Design review of a nanobody against a Methylophaga DksA C4-type domain-containing protein

The site on this DksA C4-type domain-containing protein from Methylophaga posed a problem of mixed chemistry. Its helices, strands and loops placed acidic, basic and nonpolar side chains close together, so a binder had to fit an uneven surface without stranding charges or hydrogen-bonding groups.

Target sequence: MKKSLESQIYLQCPLIFRNKNAGLHVNLMQFGFDCGEGWFEILENLFLNIEAYSRQLLEQGRSIDKLPSAAQVKEKWGTLCVYIDNTDEHIETLIQAAGGRSCVTCEICGNPGKIIIESYYRVRCGICRNL

Starting nanobody (VHH), 122 residues: EVQLQASGGGLVQAGGSLRLSCAASGSISRGYLTAWYRQSPGKERELVAKSYGGVNLYADSVKGRFTISNDAAKNTVDLQMNSLKPEDTAVYYCNALRTFGSSREDYDLDVWGQGTQVTVSS

Predicted structure:
């Protein structure tokens, strides 16, 4: 995804992306969001919710090193995959809902889409199918 | 690590029905993209159905005839196949992809079951 769009999310979500520059022995966030820009709003909504939840955990006495930390964000088999260190059932519910939305959202433009079955699976609207 | 085994295949006449079942060695109801694929001889493996996050998707060739479902009590993902056609003849495979986790080694965990043969006679 464009670095300018990724930076919008990083600026809004400093807790969950606090380790994004910690190197490949820690996580894979140096690669950014390995998916199309059509999923930007899905990802923004997801990470804003996790960030808000992380602030609540911090206020409840959770240490910063035990807060949720983004590890990898990518598309695979036409589905959004989000890997979080220090995850829990609440965060996993949010990720699963975002993944479900990605299955029906065009990865290029963000309009309703369907899976295109070629050598790899992808989600495209009727217009973006040919790009 | 989850292990998968597909079953329920067999010989059926055109217009008939079969129910395939994919047994998992652990829970696959949360955090897994579950799918059924099929492969005919000399062809690429193709997606039949997938399920994730309350969303069920189908290949156009099976839409309206096949239904994917999860049974959390049995740790299975099932494929109900109705109105079967000779072109549905294939080896059917189930698949699970873990879509979230807390370990780098668990990223991209993609598990495949052994196939089950479905043969539809005219």
């Amino acid at each position: 995804m464009k670095k300018s769009l990724e930076s919008q999310i990083y600026l809004q979500c400093p807790l969950i992306f606090r380790n994004k520059n910690a190197g490949l022995h820690v996580n894979l966030m140096q690669f950014g969001f390995d998916c199309g820009e059509g999923w930007f709003e899905i990802l923004e909504n997801l990470f804003l919710n996790i960030e808000a939840y992380s602030r609540q955990l911090l206020e409840q006495g959770r240490s910063i090193d035990k807060l949720p930390s983004a590890a990898q964000v990518k598309e695979k088999w036409g589905t959004l995959c989000v890997y979080i260190d220090n995850t829990d059932e609440h965060i996993e519910t949010l990720i699963q809902a975002a993944g479900g939305r990605s299955c029906v959202t065009c990865e290029i433009c963000g309009n309703p889409g369907k899976i295109i079955i070629e050598s790899y699976y992808r989600v495209r609207c009727g217009i973006c199918r040919n790009l | 690590e989850v292990q998968l085994q597909a079953s329920g295949g067999g010989l059926v006449q055109a217009g008939g029905s079969l129910r395939l079942s994919c047994a998992a060695s652990g829970s696959i109801s949360r955090g897994y993209l579950t799918a059924w694929y099929r492969q005919s001889p000399g062809k690429e493996r193709e997606l039949v159905a997938k399920s994730y996050g309350g969303v069920n998707l189908y290949a156009d060739s099976v839409k309206g005839r096949f239904t994917i479902s999860n049974d959390a009590a049995k740790n299975t993902v099932d494929l109900q196949m109705n109105s079967l056609k000779p072109e549905d003849t294939a080896v059917y495979y189930c698949n699970a992809l873990r879509t979230f986790g807390s370990s780098r080694e668990d990223y991209d965990l993609d598990v495949w079951g052994q196939g089950t043969q479905v043969t539809v006679s005219s």

All structures and outcomes were computed, not measured, with binding changes reflecting how a structure prediction model rated each variant's interface. Numbering is sequential along each chain and follows no antibody scheme. Every substitution was made in the nanobody, on the best design so far, called the baseline. The starting design had no reliably modelled position on the target.

Under p.Gly101Arg, in CDR3, interaction with the target was predicted to be disfavoured. Neither the glycine nor the arginine version docked convincingly, so no contact could explain the difference. The starting design remained the baseline.

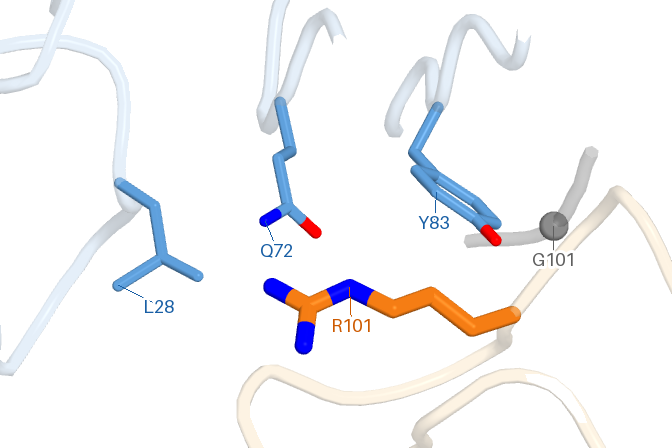
The p.Gly101Arg site with target Leu28, Gln72 and Tyr83; in all close-ups the old side chain is gray, the new one orange and target residues blue. Only one of the repeated predictions is pictured each time, with dashes for its possible hydrogen bonds; the text goes by what most predictions agree on, which may be fewer bonds.

The p.Leu57Val/p.Leu109Glu variant was compared with the baseline, and its predicted binding was judged better. A defined pose emerged, with CDR2 Val57 grazing target Cys103, Val104 and Ile115, and CDR3 Glu109 forming salt bridges to target Lys74 and Lys76. An acid plausibly suited those lysines better than leucine, although the pairing left individual credit unresolved. Both substitutions were carried forward.

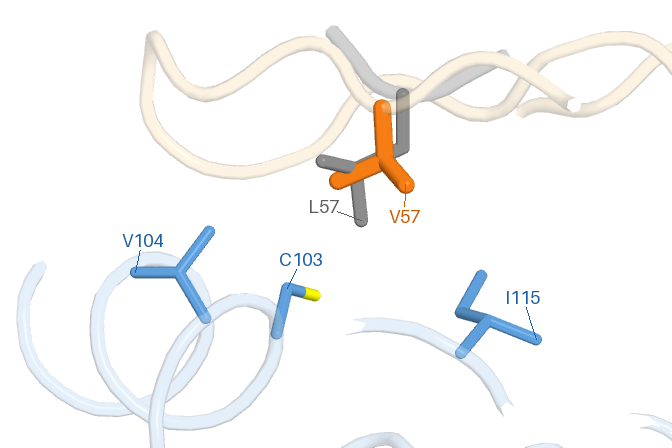
The p.Leu57Val site with target Cys103, Val104 and Ile115.

With p.Phe100Gly, predicted affinity improved greatly over the baseline. The CDR3 phenylalanine had rested against target Glu92, Ile95 and Gln96, whereas glycine only brushed Val82, Tyr83, Glu92 and Ile95. The backbone of binder Gly101 gained a hydrogen bond to target Glu92, while binder Lys50 lost contacts. Removing the ring probably let the loop settle closer to the target's strand and helix. This became the baseline.

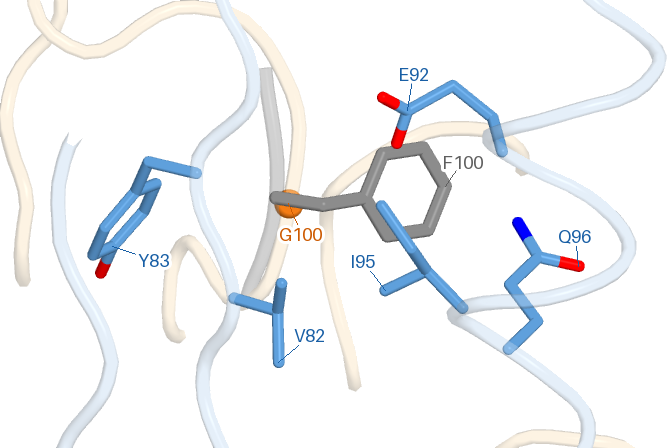
The p.Phe100Gly site with target Val82, Tyr83, Glu92, Ile95 and Gln96.

The p.Glu109Thr/p.Asp110Ser variant was predicted to be a worse binder than the baseline. Glu109 had paired with target Lys74 and Lys76, and Asp110 had lightly touched Lys76 and Trp77; neither neutral replacement held a steady contact. Binder Asp108 picked up a salt bridge to target Lys74, apparently too little to offset the loss of two acids beside a basic patch.

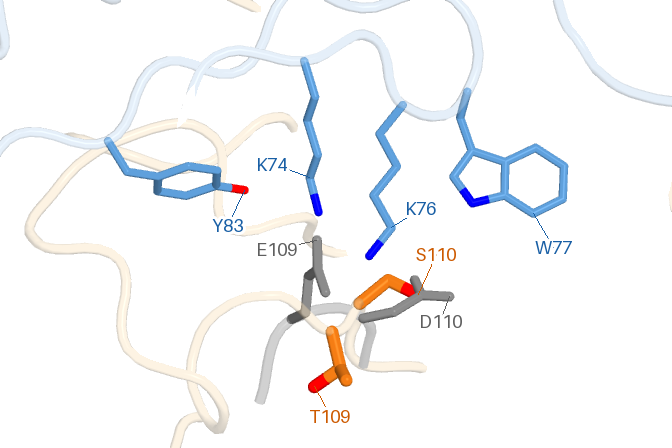
The p.Glu109Thr/p.Asp110Ser sites with target Lys74, Lys76, Trp77 and Tyr83.

By the model's reckoning, p.Glu109Lys was a weaker binder than the baseline. The salt bridges to target Lys74 and Lys76 disappeared and the new lysine found no lasting partner, although binder Arg30 and Lys50 gained contacts. This single substitution supported the inference that position 109 needed a negative charge opposite the lysines.

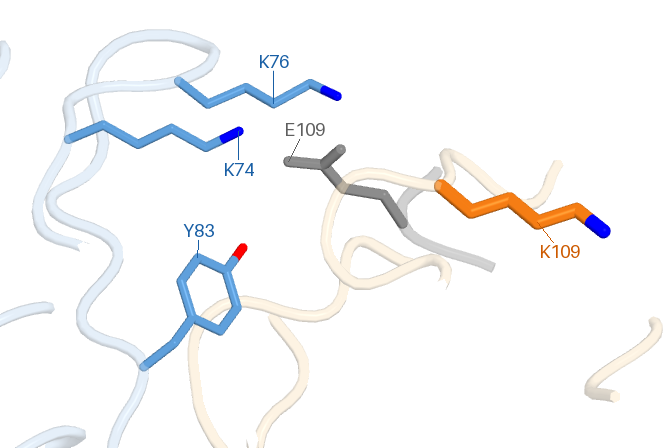
The p.Glu109Lys site with target Lys74, Lys76 and Tyr83.

In predicted binding, p.Leu97Trp underperformed the baseline. The CDR3 leucine had lain against target Lys76 and Trp77, and tryptophan extended that contact to Thr79 and Cys81. Meanwhile, framework Arg45 lost its backbone hydrogen bond to target Tyr121. The large ring may have crowded the interface despite touching more of it.

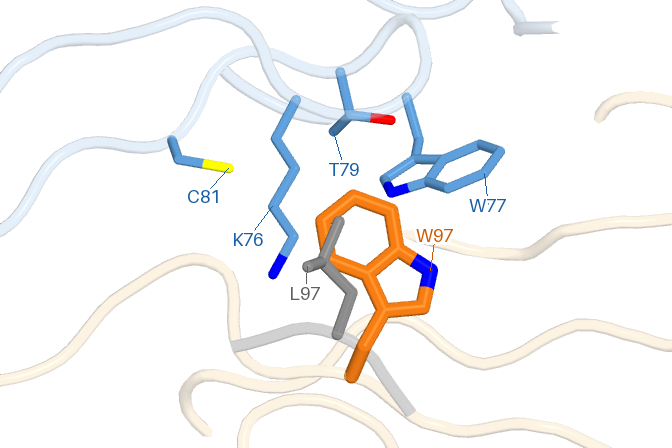
The p.Leu97Trp site with target Lys76, Trp77, Thr79 and Cys81.

Under p.Leu97His, the modelled interaction was essentially unaffected. Histidine only skimmed target Lys76, Trp77 and Thr79, while binder Val55 gained packing against target Val104 and binder Asp110 a salt bridge to Lys76. The Arg45 bond vanished here too, so its loss alone was unlikely to explain the tryptophan result; size seemed a better explanation. Leucine was kept.

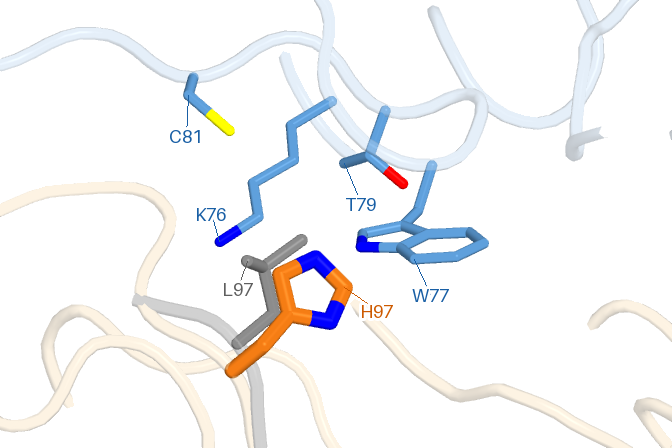
The p.Leu97His site with target Lys76, Trp77, Thr79 and Cys81.

When p.Gly53Glu was set against the baseline, its computed binding was judged worse. The CDR2 glycine had sat lightly against Gln96 and Gly100 of the target helix. Glutamate pressed against Gln96 without gaining a charged partner, and neighbouring contacts shifted. A long acid probably fitted poorly so near the helix.

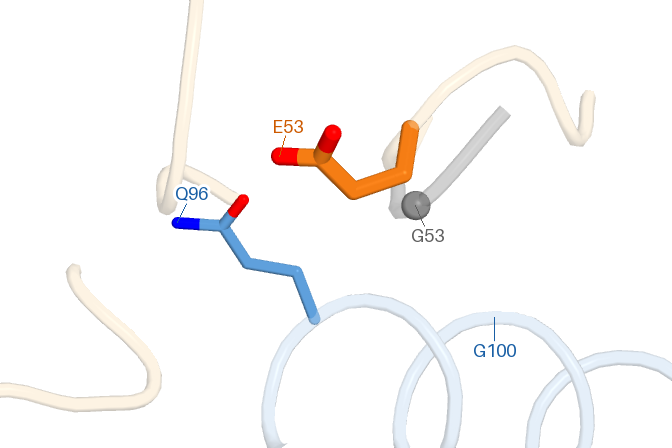
The p.Gly53Glu site with target Gln96 and Gly100.

For p.Ser102Glu, predicted affinity improved over the baseline. The CDR3 serine had hydrogen-bonded to target Asp85, and glutamate instead put a like charge near it, which would ordinarily be unfavourable. Binder Leu97 gained packing against target Thr79, but the contacts did not readily explain the improvement. The substitution was carried forward.

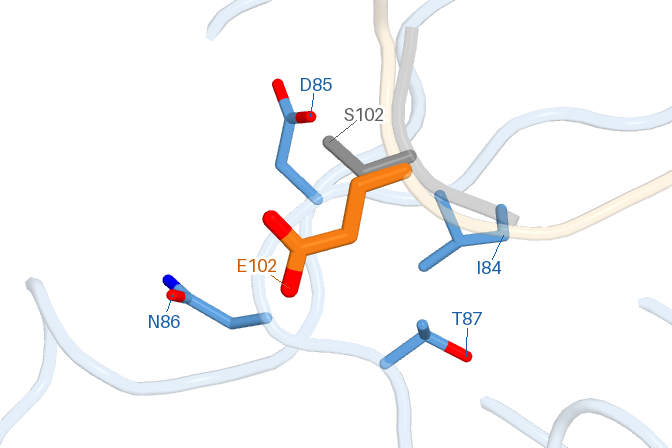
The p.Ser102Glu site with target Ile84, Asp85, Asn86 and Thr87.

The p.Gly53Asn variant was expected to bind the target less well than the baseline. Gly53 had by then formed a hydrogen bond from its backbone to target Gln96. Asparagine instead leaned on Gln96 and bonded to that residue's backbone, while binder Tyr32 lost its own bond to Gln96. With both an acid and a neutral amide disfavoured, the likely constraint was space or backbone geometry.

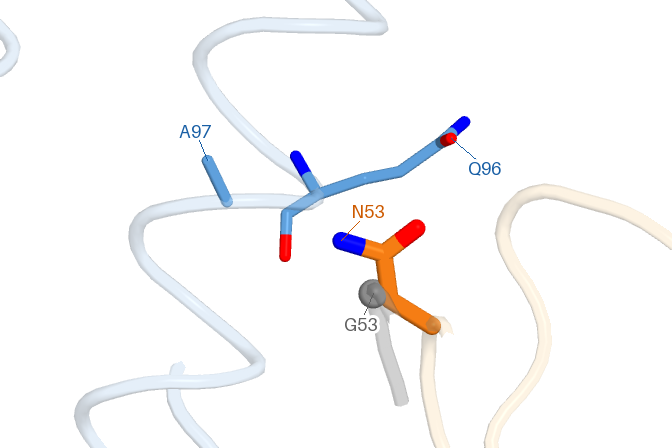
The p.Gly53Asn site with target Gln96 and Ala97.

The model rated p.Ser103Met a weaker binder than the baseline. This CDR3 serine had held target Asp85 through both its backbone and its hydroxyl. Methionine gave up those bonds and lay against target Asn27, Leu28 and Ala71, while binder Tyr32, Tyr52 and Gly53 also lost hydrogen bonds. The new packing apparently could not replace a small polar anchor.

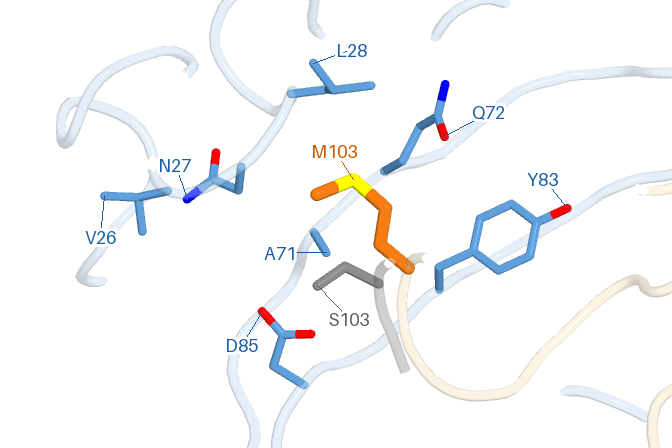
The p.Ser103Met site with target Asn27, Leu28, Ala71 and Asp85.

The modelled binding of p.Tyr107Met fell short of the baseline. The CDR3 tyrosine had nestled against target Leu28, Gln72 and Tyr83, with a hydrogen bond from its backbone to Tyr83. Methionine kept those neighbours and added Ala71, but lost the bond, as binder Tyr32 and Tyr52 lost theirs. The rigid ring may have positioned the loop better than a flexible chain.

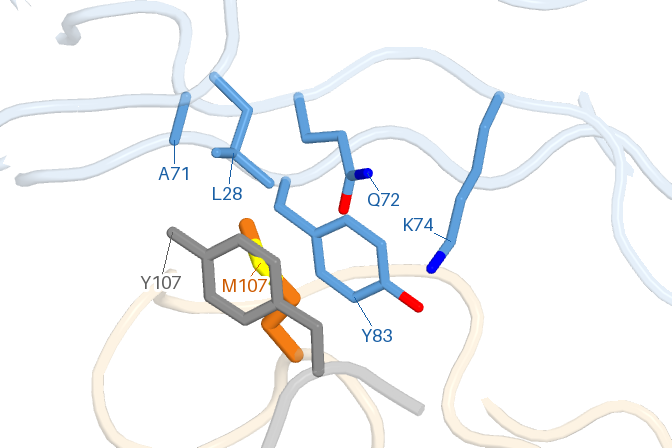
The p.Tyr107Met site with target Leu28, Ala71, Gln72 and Tyr83.

Under p.Leu33Ala, interaction with the target was predicted to be favoured. The CDR1 leucine had packed against target Thr79, which alanine scarcely reached. Binder Lys50 now packed against Thr79 and Cys103, and Glu109 recovered its salt bridge to target Lys74. Trimming the side chain plausibly made room for Lys50. This became the baseline.

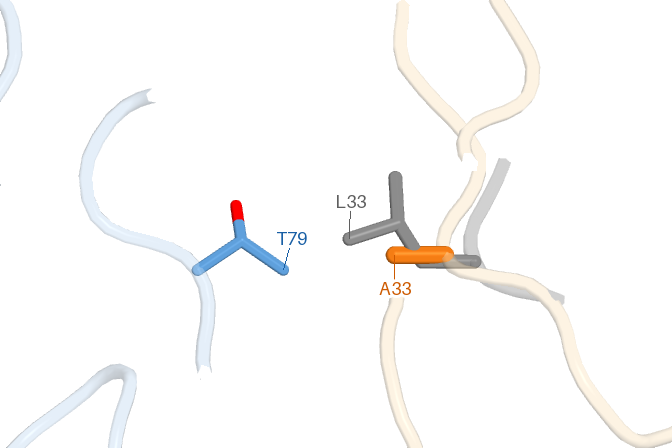
The p.Leu33Ala site with target Thr79.

The p.Tyr32Gln/p.Asp110Thr variant was assessed next, and its predicted binding was worse than the baseline's. CDR1 position 32 kept its backbone hydrogen bond to target Gln96, while position 110 traded a salt bridge with target Lys76 for packing against Trp77. Framework Leu47 also lost its hold on target Tyr121. The missing charge was a plausible cause, but neither substitution was tested alone.

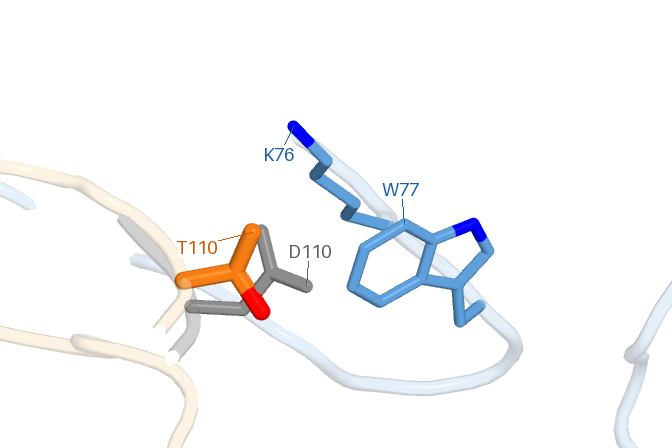
The p.Asp110Thr site with target Lys76 and Trp77.

With p.Glu102Asp, predicted affinity stayed about level with the baseline. Both acids lay against target Asp85 and hydrogen-bonded to the backbone of Asn86, an interaction that may have helped offset the like-charge repulsion. Binder Ser103 and Arg104 gained nearby contacts, while Asp110 lost its salt bridge. Chain length seemed to matter little, and glutamate was kept.

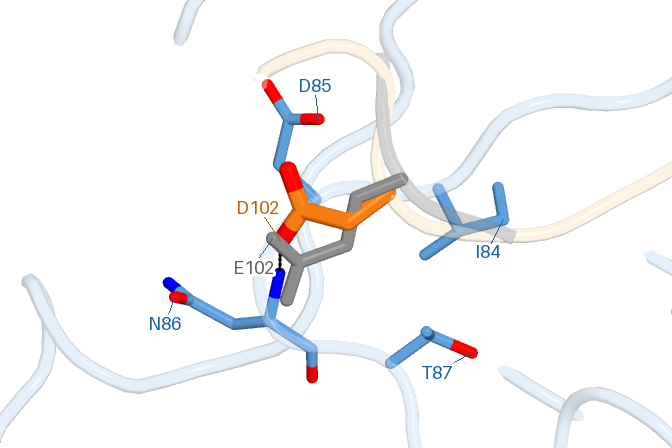
The p.Glu102Asp site with target Ile84, Asp85, Asn86 and Thr87.

The p.Tyr52Arg variant was computed to be a worse binder than the baseline. The CDR2 tyrosine had packed against target Thr79, Gln96, Gly99 and Cys103 while hydrogen-bonding to the Leu80 backbone. Arginine kept that bond and added others to Thr79, Gln96 and the Ile95 backbone, but packed only against Gly99, and binder Lys50 lost its bonds to target Gly78 and Thr79. The extra polar contacts apparently did not replace a ring filling the space between strand and helix.

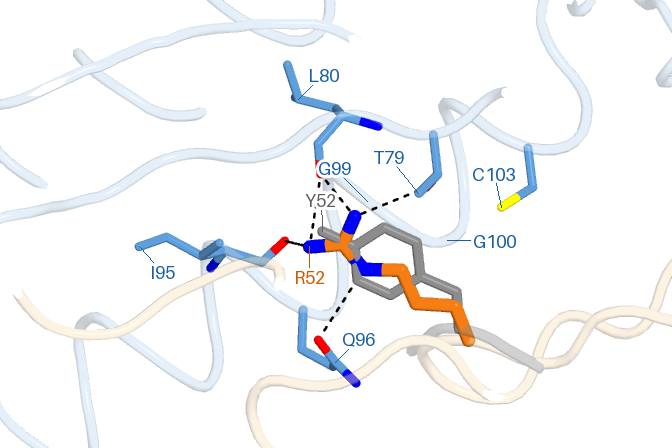
The p.Tyr52Arg site with target Thr79, Leu80, Ile95, Gln96, Gly99 and Cys103.

The best design overall carried p.Leu33Ala/p.Leu57Val/p.Phe100Gly/p.Ser102Glu/p.Leu109Glu. It had a confidently modelled interface and was predicted to bind far better than the start.

Final sequence: EVQLQASGGGLVQAGGSLRLSCAASGSISRGYATAWYRQSPGKERELVAKSYGGVNVYADSVKGRFTISNDAAKNTVDLQMNSLKPEDTAVYYCNALRTGGESREDYDEDVWGQGTQVTVSS

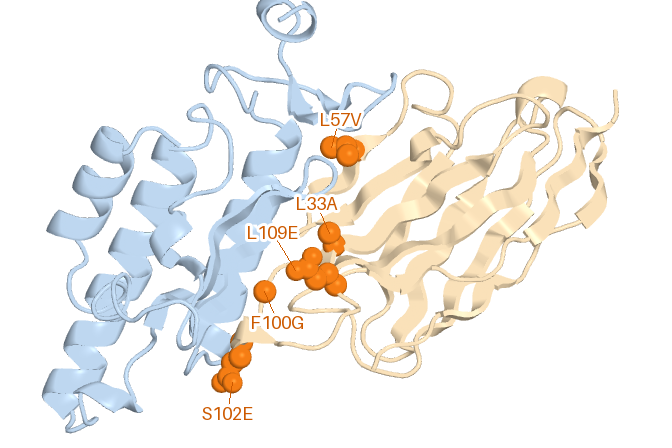
The whole final complex, with the target pale blue, the binder pale orange and side chains that differ from the start as orange spheres.

The predictions favoured a CDR3 that ran close along the target strand, with binder Thr99 and Gly101 pairing backbone to backbone with target Val82 and Ile84. That arrangement went with glycine at binder position 100, either acid at 102 and serine at 103 beside target Asp85. Tyrosine was preferred to methionine at 107, although it was not among the final contacts. Target Lys74 and Lys76 called for an acid at binder 109 and, less certainly, at 110.

Around target Thr79 and the adjacent helix, the model preferred an aromatic residue at binder 52, glycine at 53, a small side chain at 33 near Lys50 and a medium one at 97. Binder residues 37 and 45 to 47 held target Tyr121, and binder Arg30 and Asp60 paired with target Glu89 and Lys114, though none of these was varied. The changes to avoid, on these predictions, were removing or reversing the charge facing the lysines, adding bulk at 53, 97 or 100, and exchanging Tyr52, Ser103 or Tyr107 for long, flexible side chains.